# Side chains at the interface of a minibinder and a lipocalin-like protein

The target is a lipocalin-like domain-containing protein from Henriciella, and the sequence here may be just one domain of it. Its site spans a set of β-strands and their neighbouring loops, mixing aromatic and aliphatic side chains with polar and acidic ones.

Target sequence: MAESPPAPPYARFLGHWELDPASCRYEQGDPPASGQYIIREEVGLLVFDMAWTDKAGDAHTASFSGKADGVAVPFEGTDLIDSFVIAAESPSELNSSAYLKGEKLMQATRTLIDDETMRIVQTVYLPDGSAPSNRSVYYKRG

Starting minibinder, 78 residues: HMTREEKMEKEFLEKEKRLKELKKEIDAVEAKVAAGQDSDAILAELASLRKQFDDLLGYIQFKFFPGFGIDKFSGFNQ

Predicted structure:
């Protein structure tokens, strides 16, 4: 009889999360009118599925995946970044970052306030040394 | 008639192209400064180009990488 594997360090992030639009504090652009964030696991890969409706009412989706091991992985498809990292810094902090030639250009910091509340802060690092951020809060739906 | 997704991709590519053009302009002016051509007009041009670059980069990063910091317009997630 095989033993169950131990829970991954990001286990508390797995599930379906719904955006609280009133929680949004954006330094750049307009927050979405609604959104959903699904974090799930497929055979050792962490998968992020996002769907949102923007201020104008248009629907969007986005998805990405990777190992949450803090190891830089090459990124293709744009000259704006060349690598990314996903890191589970603690059971309550799950980050992703994108780099170009060793310089961090942006980061998403996901913090569990509690098991049903996740804060996401997206930060962009600009050449002038400023680091504007957009903050959102999500509540667990499943 | 273009879908919203096609319009978004077109805008991303146009803005990325403009960003690359700004980088080339900045590099050219920086080369002039390094060669001793550092008049007030040239330094003001450089400052203006750098501001345009920073503003455009911020716009691109926040609009096309919402909430997660990872670009997904590539075949990376396909």
């Amino acid at each position: 009889m095989a033993e169950s594997p131990p829970a991954p360090p990001y286990a508390r992030f797995l599930g379906h999360w719904e955006l609280d639009p009133a929680s949004c504090r954006y330094e750049q652009g307009d927050p979405p009118a609604s959104g959903q964030y699904i974090i799930r696991e497929e055979v050792g890969l962490l998968v992020f599925d996002m769907a949102w409706t923007d201020k104008a009412g248009d629907a969007h989706t986005a998805s990405f995946s990777g190992k949450a091991d803090g190891v830089a992985v090459p990124f293709e498809g744009t000259d704006l970044i060349d690598s990314f990292v996903i890191a589970a810094e603690s059971p309550s902090e799950l980050n992703s970052s994108a780099y170009l030639k060793g310089e961090k250009l942006m980061q998403a910091t996901r913090t569990l306030i509690d098991d049903e509340t996740m804060r996401i802060v997206q930060t962009v690092y600009l050449p002038d040394g400023s680091a504007p951020s957009n903050r959102s809060v999500y509540y667990k739906r499943g | 008639h273009m879908t919203r997704e096609e319009k978004m991709e077109k805008e991303f590519l146009e803005k990325e192209k403009r960003l690359k053009e700004l980088k080339k302009e900045i590099d050219a002016v920086e080369a002039k400064v390094a060669a001793g051509q550092d008049s007030d007009a040239i330094l003001a041009e450089l400052a203006s180009l750098r501001k345009q670059f920073d503003d455009l980069l911020g716009y691109i990063q926040f609009k096309f990488f919402p909430g997660f910091g990872i670009d997904k317009f590539s075949g990376f997630n396909q």

The binder meets this site with two helices and a long C-terminal loop. Every structure and outcome below is computed, so treat each as a plausible estimate that has not been measured. Each variant is built on the best design so far, called the baseline, and compared with it.

## The helices and the start of the loop

Binder E16, in the first helix, hydrogen-bonds to target T78 and the backbone of D79. Binder F65, in the loop, rests against target M106 and bonds through its backbone to Q122. How does E16→L/F65→I affect the computed favourability of binding?

Prediction: It goes down, and the start remains the baseline. The variant cannot be placed reliably on the target. Leucine cannot make glutamate's side-chain hydrogen bonds, and isoleucine lacks the flat ring, so either edit could be responsible.

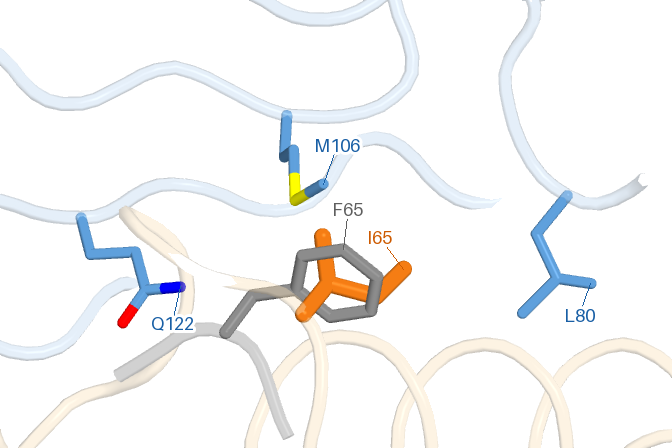
F65→I laid onto the earlier design's pose, with the old side chain gray, the new one orange and target L80, M106 and Q122 blue. Here and below, any dashes link polar atoms that lie close in one sampled model; the text follows the consensus of the predictions, so the two can differ.

In the second helix, binder D54 touches target P127 and hydrogen-bonds to the backbone of D128. Binder F62 nestles among target Q28, Q122, V124, P132, S133 and N134. Is D54→Y/F62→L an improvement over the baseline?

Prediction: No, it's a step backward, and neither edit is kept. The binding arrangement becomes uncertain. A lost hydrogen bond at 54 or a smaller side chain at 62 might explain this, but the pair cannot be separated.

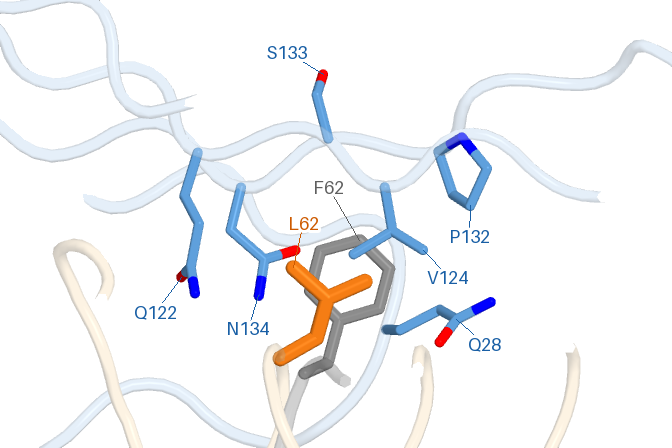
F62→L among target Q28, Q122, V124, P132, S133 and N134.

## The long loop and the second helix

Binder D71 sits in the loop without any consistent contact with the target. Would ordering D71→H be expected to give me a better binder than I have now?

Prediction: Yes, a better binder, and it becomes the baseline. H71 lies against target W52 and hydrogen-bonds to target H60, while binder F65 gains contact with target F75. Histidine probably suits this aromatic neighbourhood because it offers a ring to pack with and drops a negative charge that is costly to bury.

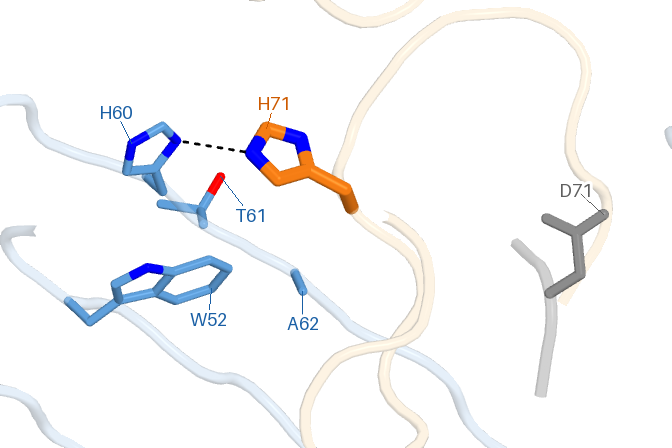
D71→H near target W52, H60, T61 and A62, with the old binder laid onto the new pose.

Binder D54 touches target P127 and D128, bonding to the latter's backbone while sitting close to its negative charge. What does D54→M do to the modelled favourability of binding?

Prediction: It goes down, so D54 stays. Methionine still touches both target residues, but the hydrogen bond disappears. Binder F53 also loses target P127, and binder F65 loses target F75. The bond and the packing it may support seem to be worth more than relief from charge repulsion.

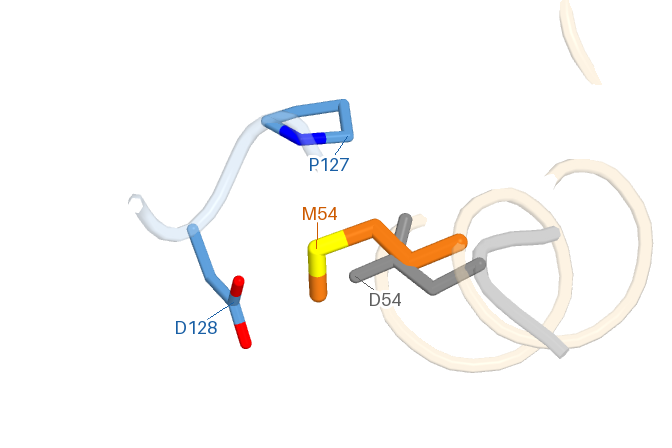
D54→M beside target P127 and D128.

Near the end of the loop, binder N77 only grazes target F75 and E76. Does N77→M improve on the baseline?

Prediction: No, it's a step backward and is dropped. Methionine finds no lasting partner, and neighbouring binder F76 loses its contact with target F75. Asparagine may help the tail hold a shape that presents that neighbour to the target.

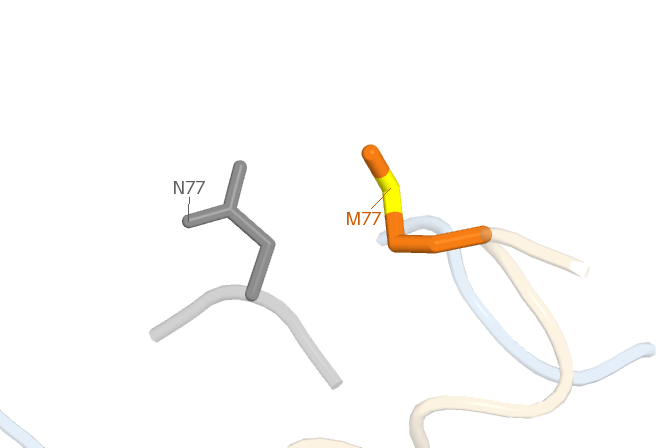
N77→M, with the old binder laid onto the new pose and no target residue close enough to draw.

Binder L57, in the second helix, leans on target L126. Would ordering L57→A get me a better predicted binder?

Prediction: No, a far worse one, so L57 stays. No dependable pose emerges. Alanine is comfortable in helices, so the likelier problem is reach: its methyl group cannot replace leucine's hydrophobic contact.

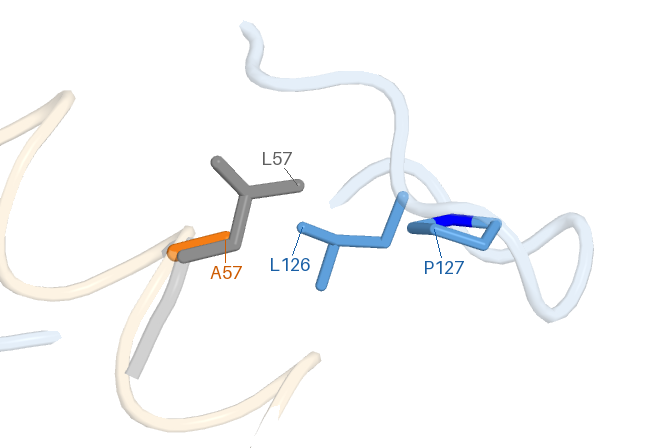
L57→A beside target L126 and P127.

In the loop, binder P66 sits against target W52. How is the computed favourability of binding affected by P66→R?

Prediction: It falls sharply, and P66 is retained. The variant has no trustworthy placement. Proline restricts the backbone and pairs well with tryptophan's flat face, and a flexible, charged arginine plausibly sacrifices both the shape and the fit.

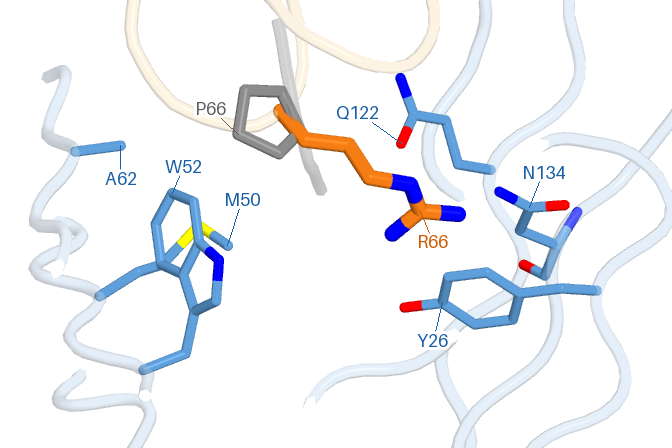
P66→R laid onto the earlier design's pose, near target Y26, M50, W52, A62, Q122 and N134.

## Along the target strands around W52 and H60

Binder R4, in the first helix, forms a salt bridge with target D58 and a hydrogen bond to the backbone of A59. Binder H71 touches target W52 and bonds to H60. Is R4→L/H71→M an improvement over the baseline?

Prediction: Yes, an improvement, and both edits carry forward. L4 lies against target D58 and H60, M71 keeps the W52 contact, and binder M8 now reaches H60 too. The old polar bonds are gone, as is the contact between binder F65 and target F75. Nonpolar packing around H60 may outweigh those losses, though neither edit can take the credit alone.

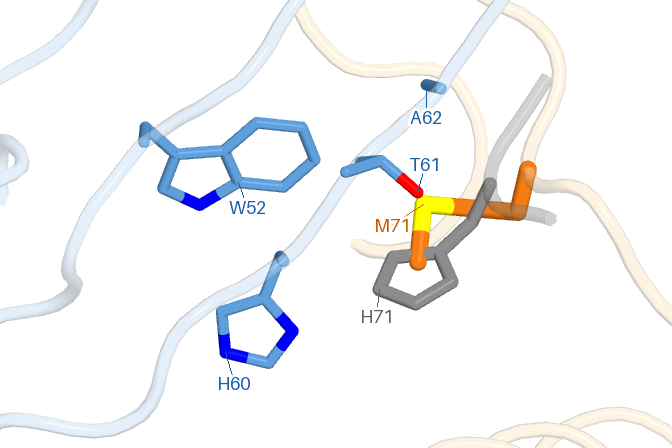
H71→M near target W52, H60, T61 and A62.

Binder K72, in the loop, makes only glancing contact with target S63. Should I expect a better binder if I order K72→P?

Prediction: No, a worse binder, so K72 stays. Proline just brushes target A62. Binder F68 gains target Y37 but loses S96, binder M71 leaves target W52, and binder E16 leaves target L80. Proline's backbone constraint probably shifts the loop and disturbs its neighbours.

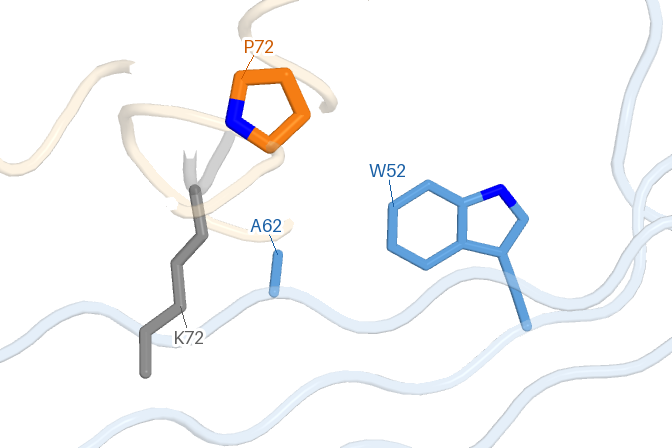
K72→P near target W52 and A62, with the old binder laid onto the new pose.

Back in the first helix, binder L4 contacts target D58 and H60. How does L4→F change the modelled favourability of binding?

Prediction: It goes down, and L4 remains. The ring keeps H60 but loses D58. Binder F65 picks up target I81, while binder E16 loses target L80 and binder Q61 loses its backbone hydrogen bond to target Q122. The rigid ring may fit less well here and nudge the whole binder.

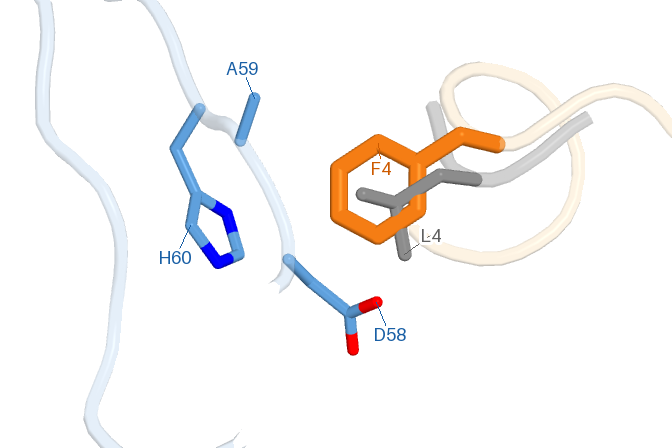
L4→F beside target D58, A59 and H60.

## Around target V124

Binder F62, in the second helix, is surrounded by target Q28, Q122, V124 and the stretch from P132 to N134. Is F62→K an advance on the baseline?

Prediction: No, it's a large step backward, and F62 stays. The complex cannot be modelled with confidence. Although several of these neighbours are polar, they appear to cradle a broad ring, and lysine would put a narrow chain and a charge in its place.

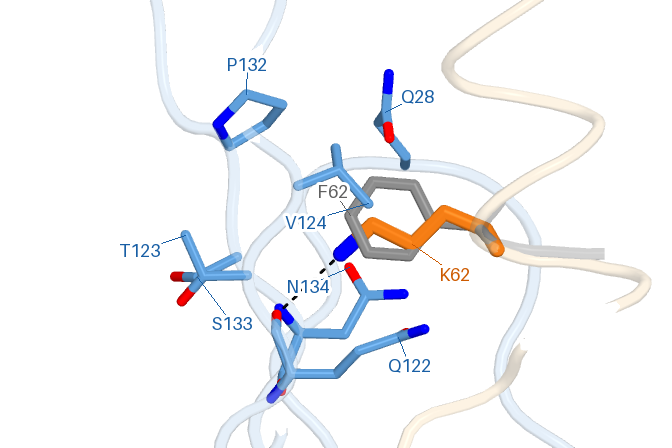
F62→K among target Q28, Q122, V124, P132, S133 and N134.

Next door, binder Q61 touches target M106 and V124, and its backbone bonds to target Q122. Would ordering Q61→F give me a better predicted binder?

Prediction: Yes, a far better one, which becomes the baseline. F61 keeps M106 and V124 and extends to target I81 and L105. The backbone bond is no longer seen, nor is binder E16's contact with target L80. Covering this hydrophobic patch with a ring instead of a polar amide likely more than repays those losses.

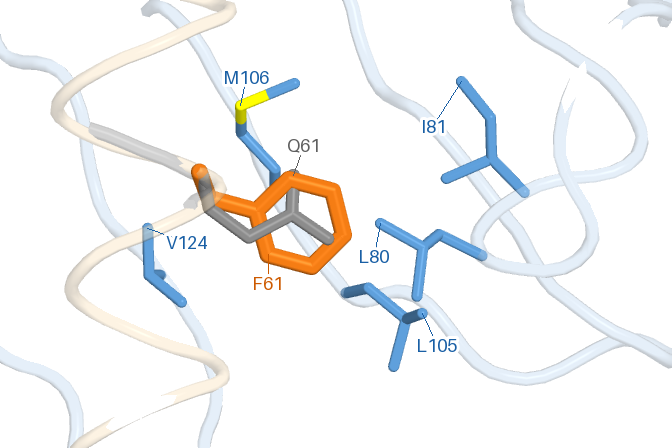
Q61→F among target L80, I81, L105, M106 and V124.

## The first helix and the contacts with the target's sheet

Binder E5, in the first helix, has no regular partner on the target. How does E5→K affect the computed favourability of binding?

Prediction: It is essentially unaffected, and the baseline keeps E5. Lysine finds no partner either, which probably explains why reversing the charge matters so little.

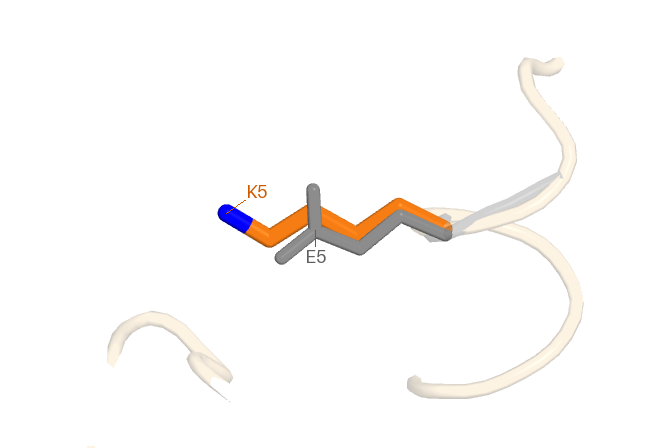
E5→K, with no target residue near enough to be shown.

Binder F68, in the loop, lies among target F64, F84, S96, S97, A98, M106 and A108. Does F68→Y improve on the baseline?

Prediction: No, it's a step backward, so F68 stays. Tyrosine leaves those neighbours for target I120. Binder I70 loses its backbone pairing with target S63 and its contact with F64, and binder F76 loses target F75, although binder E16 regains target L80. The added hydroxyl seems hard to accommodate in this largely nonpolar pocket, displacing the ring and the loop with it.

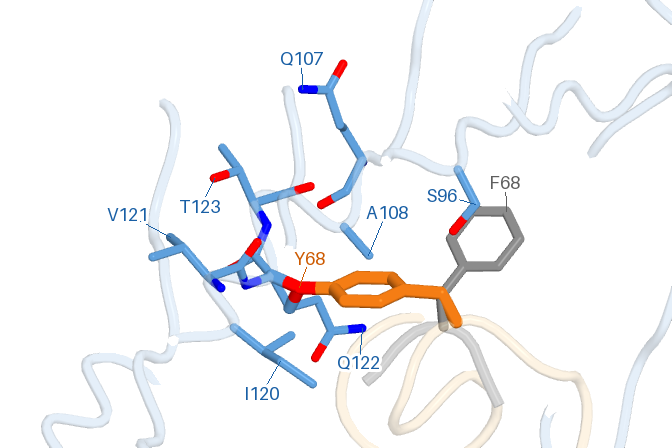
F68→Y near target S96, Q107, A108, I120 and Q122.

Binder I26, further along the first helix, makes no persistent contact with the target. Would I26→V be expected to give me a better binder?

Prediction: No, an equivalent binder, and the baseline is unchanged. Valine also stays clear of the target, and losing a methylene group here appears to be tolerated.

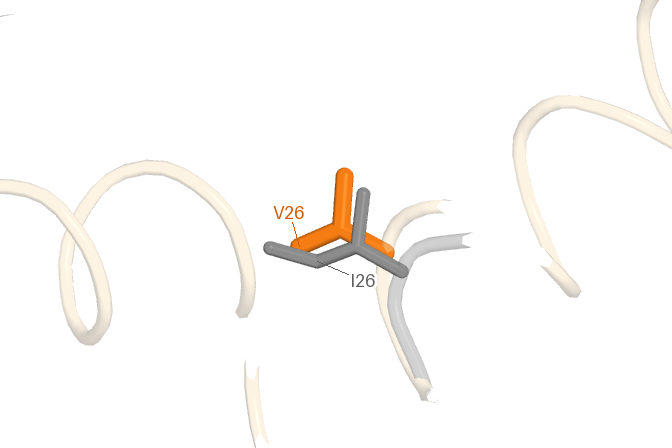
I26→V, with no target residue within drawing distance.

Binder F61 covers target I81, L105, M106 and V124, while binder M71 rests on target W52. What does F61→L/M71→L do to the modelled favourability of binding?

Prediction: It stays about the same, so F61 and M71 remain. L61 holds only M106 and V124, and L71 keeps W52. Binder F65 and F68 gain target F75 and Q107 respectively, and binder G67 gains a backbone bond to target R110. In exchange, binder I70 and F76 lose target F64 and F75 respectively, and binder N77 loses its backbone pairing with target E76. These changes may cancel, though the effect of each edit alone is unknown.

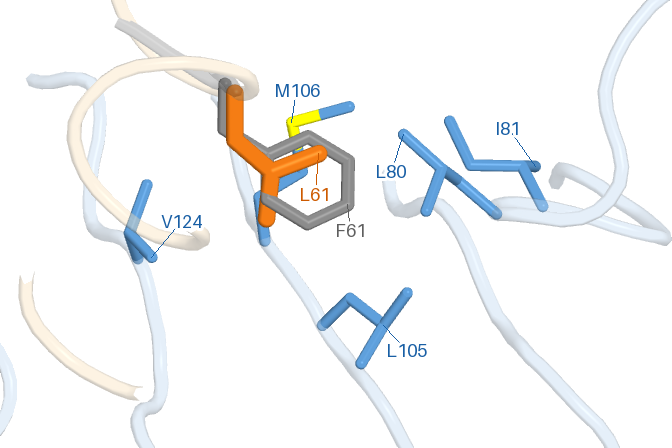
F61→L among target L80, I81, L105, M106 and V124.

## The whole interface

The best design overall carries R4→L/Q61→F/D71→M, with position 71 passing through histidine on the way. It is predicted to bind far better than the start, and its interface is modelled with confidence.

Its sequence: HMTLEEKMEKEFLEKEKRLKELKKEIDAVEAKVAAGQDSDAILAELASLRKQFDDLLGYIFFKFFPGFGIMKFSGFNQ

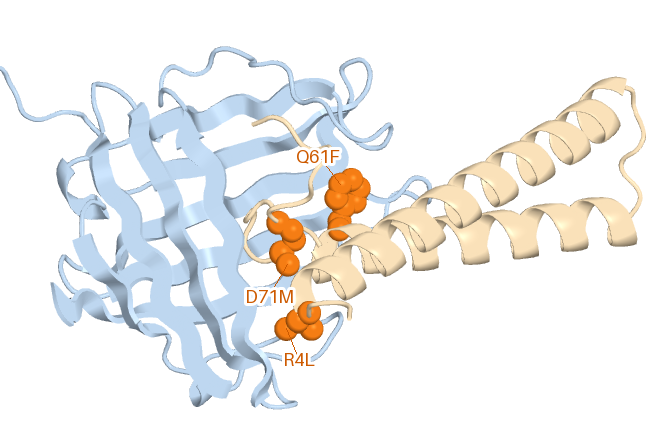
The final complex, with the target pale blue, the binder pale orange and the side chains that differ from the start as orange spheres.

The predictions favour a hydrophobic face on the binder's second helix: L57 against target L126, F62 between target V124 and the P132 stretch, and a nonpolar residue at 61 over target M106 and V124. Phenylalanine at 61 far outranks glutamine, while leucine is on par with phenylalanine when accompanied by L71.

In the binder's loop, they favour P66 and an uncharged side chain at 71 against target W52, with F68 in the pocket by target F84 and A108. On the first helix, leucine at 4 is preferred to phenylalanine beside target H60. Polar contacts complete the interface. Binder D54 bonds to the backbone of target D128, and binder E16 and K20 engage target T78 and D79, though no variant isolates the role of E16 or K20.

The predictions argue most strongly against trimming binder L57 to alanine or putting a positive charge at 62 or 66. They also disfavour tyrosine at 68, methionine at 54 or 77, and proline at 72. The edits tried at binder 5 and 26, away from the target, change little, but even loop residues that hardly reach the target deserve care, because they may position the side chains that do.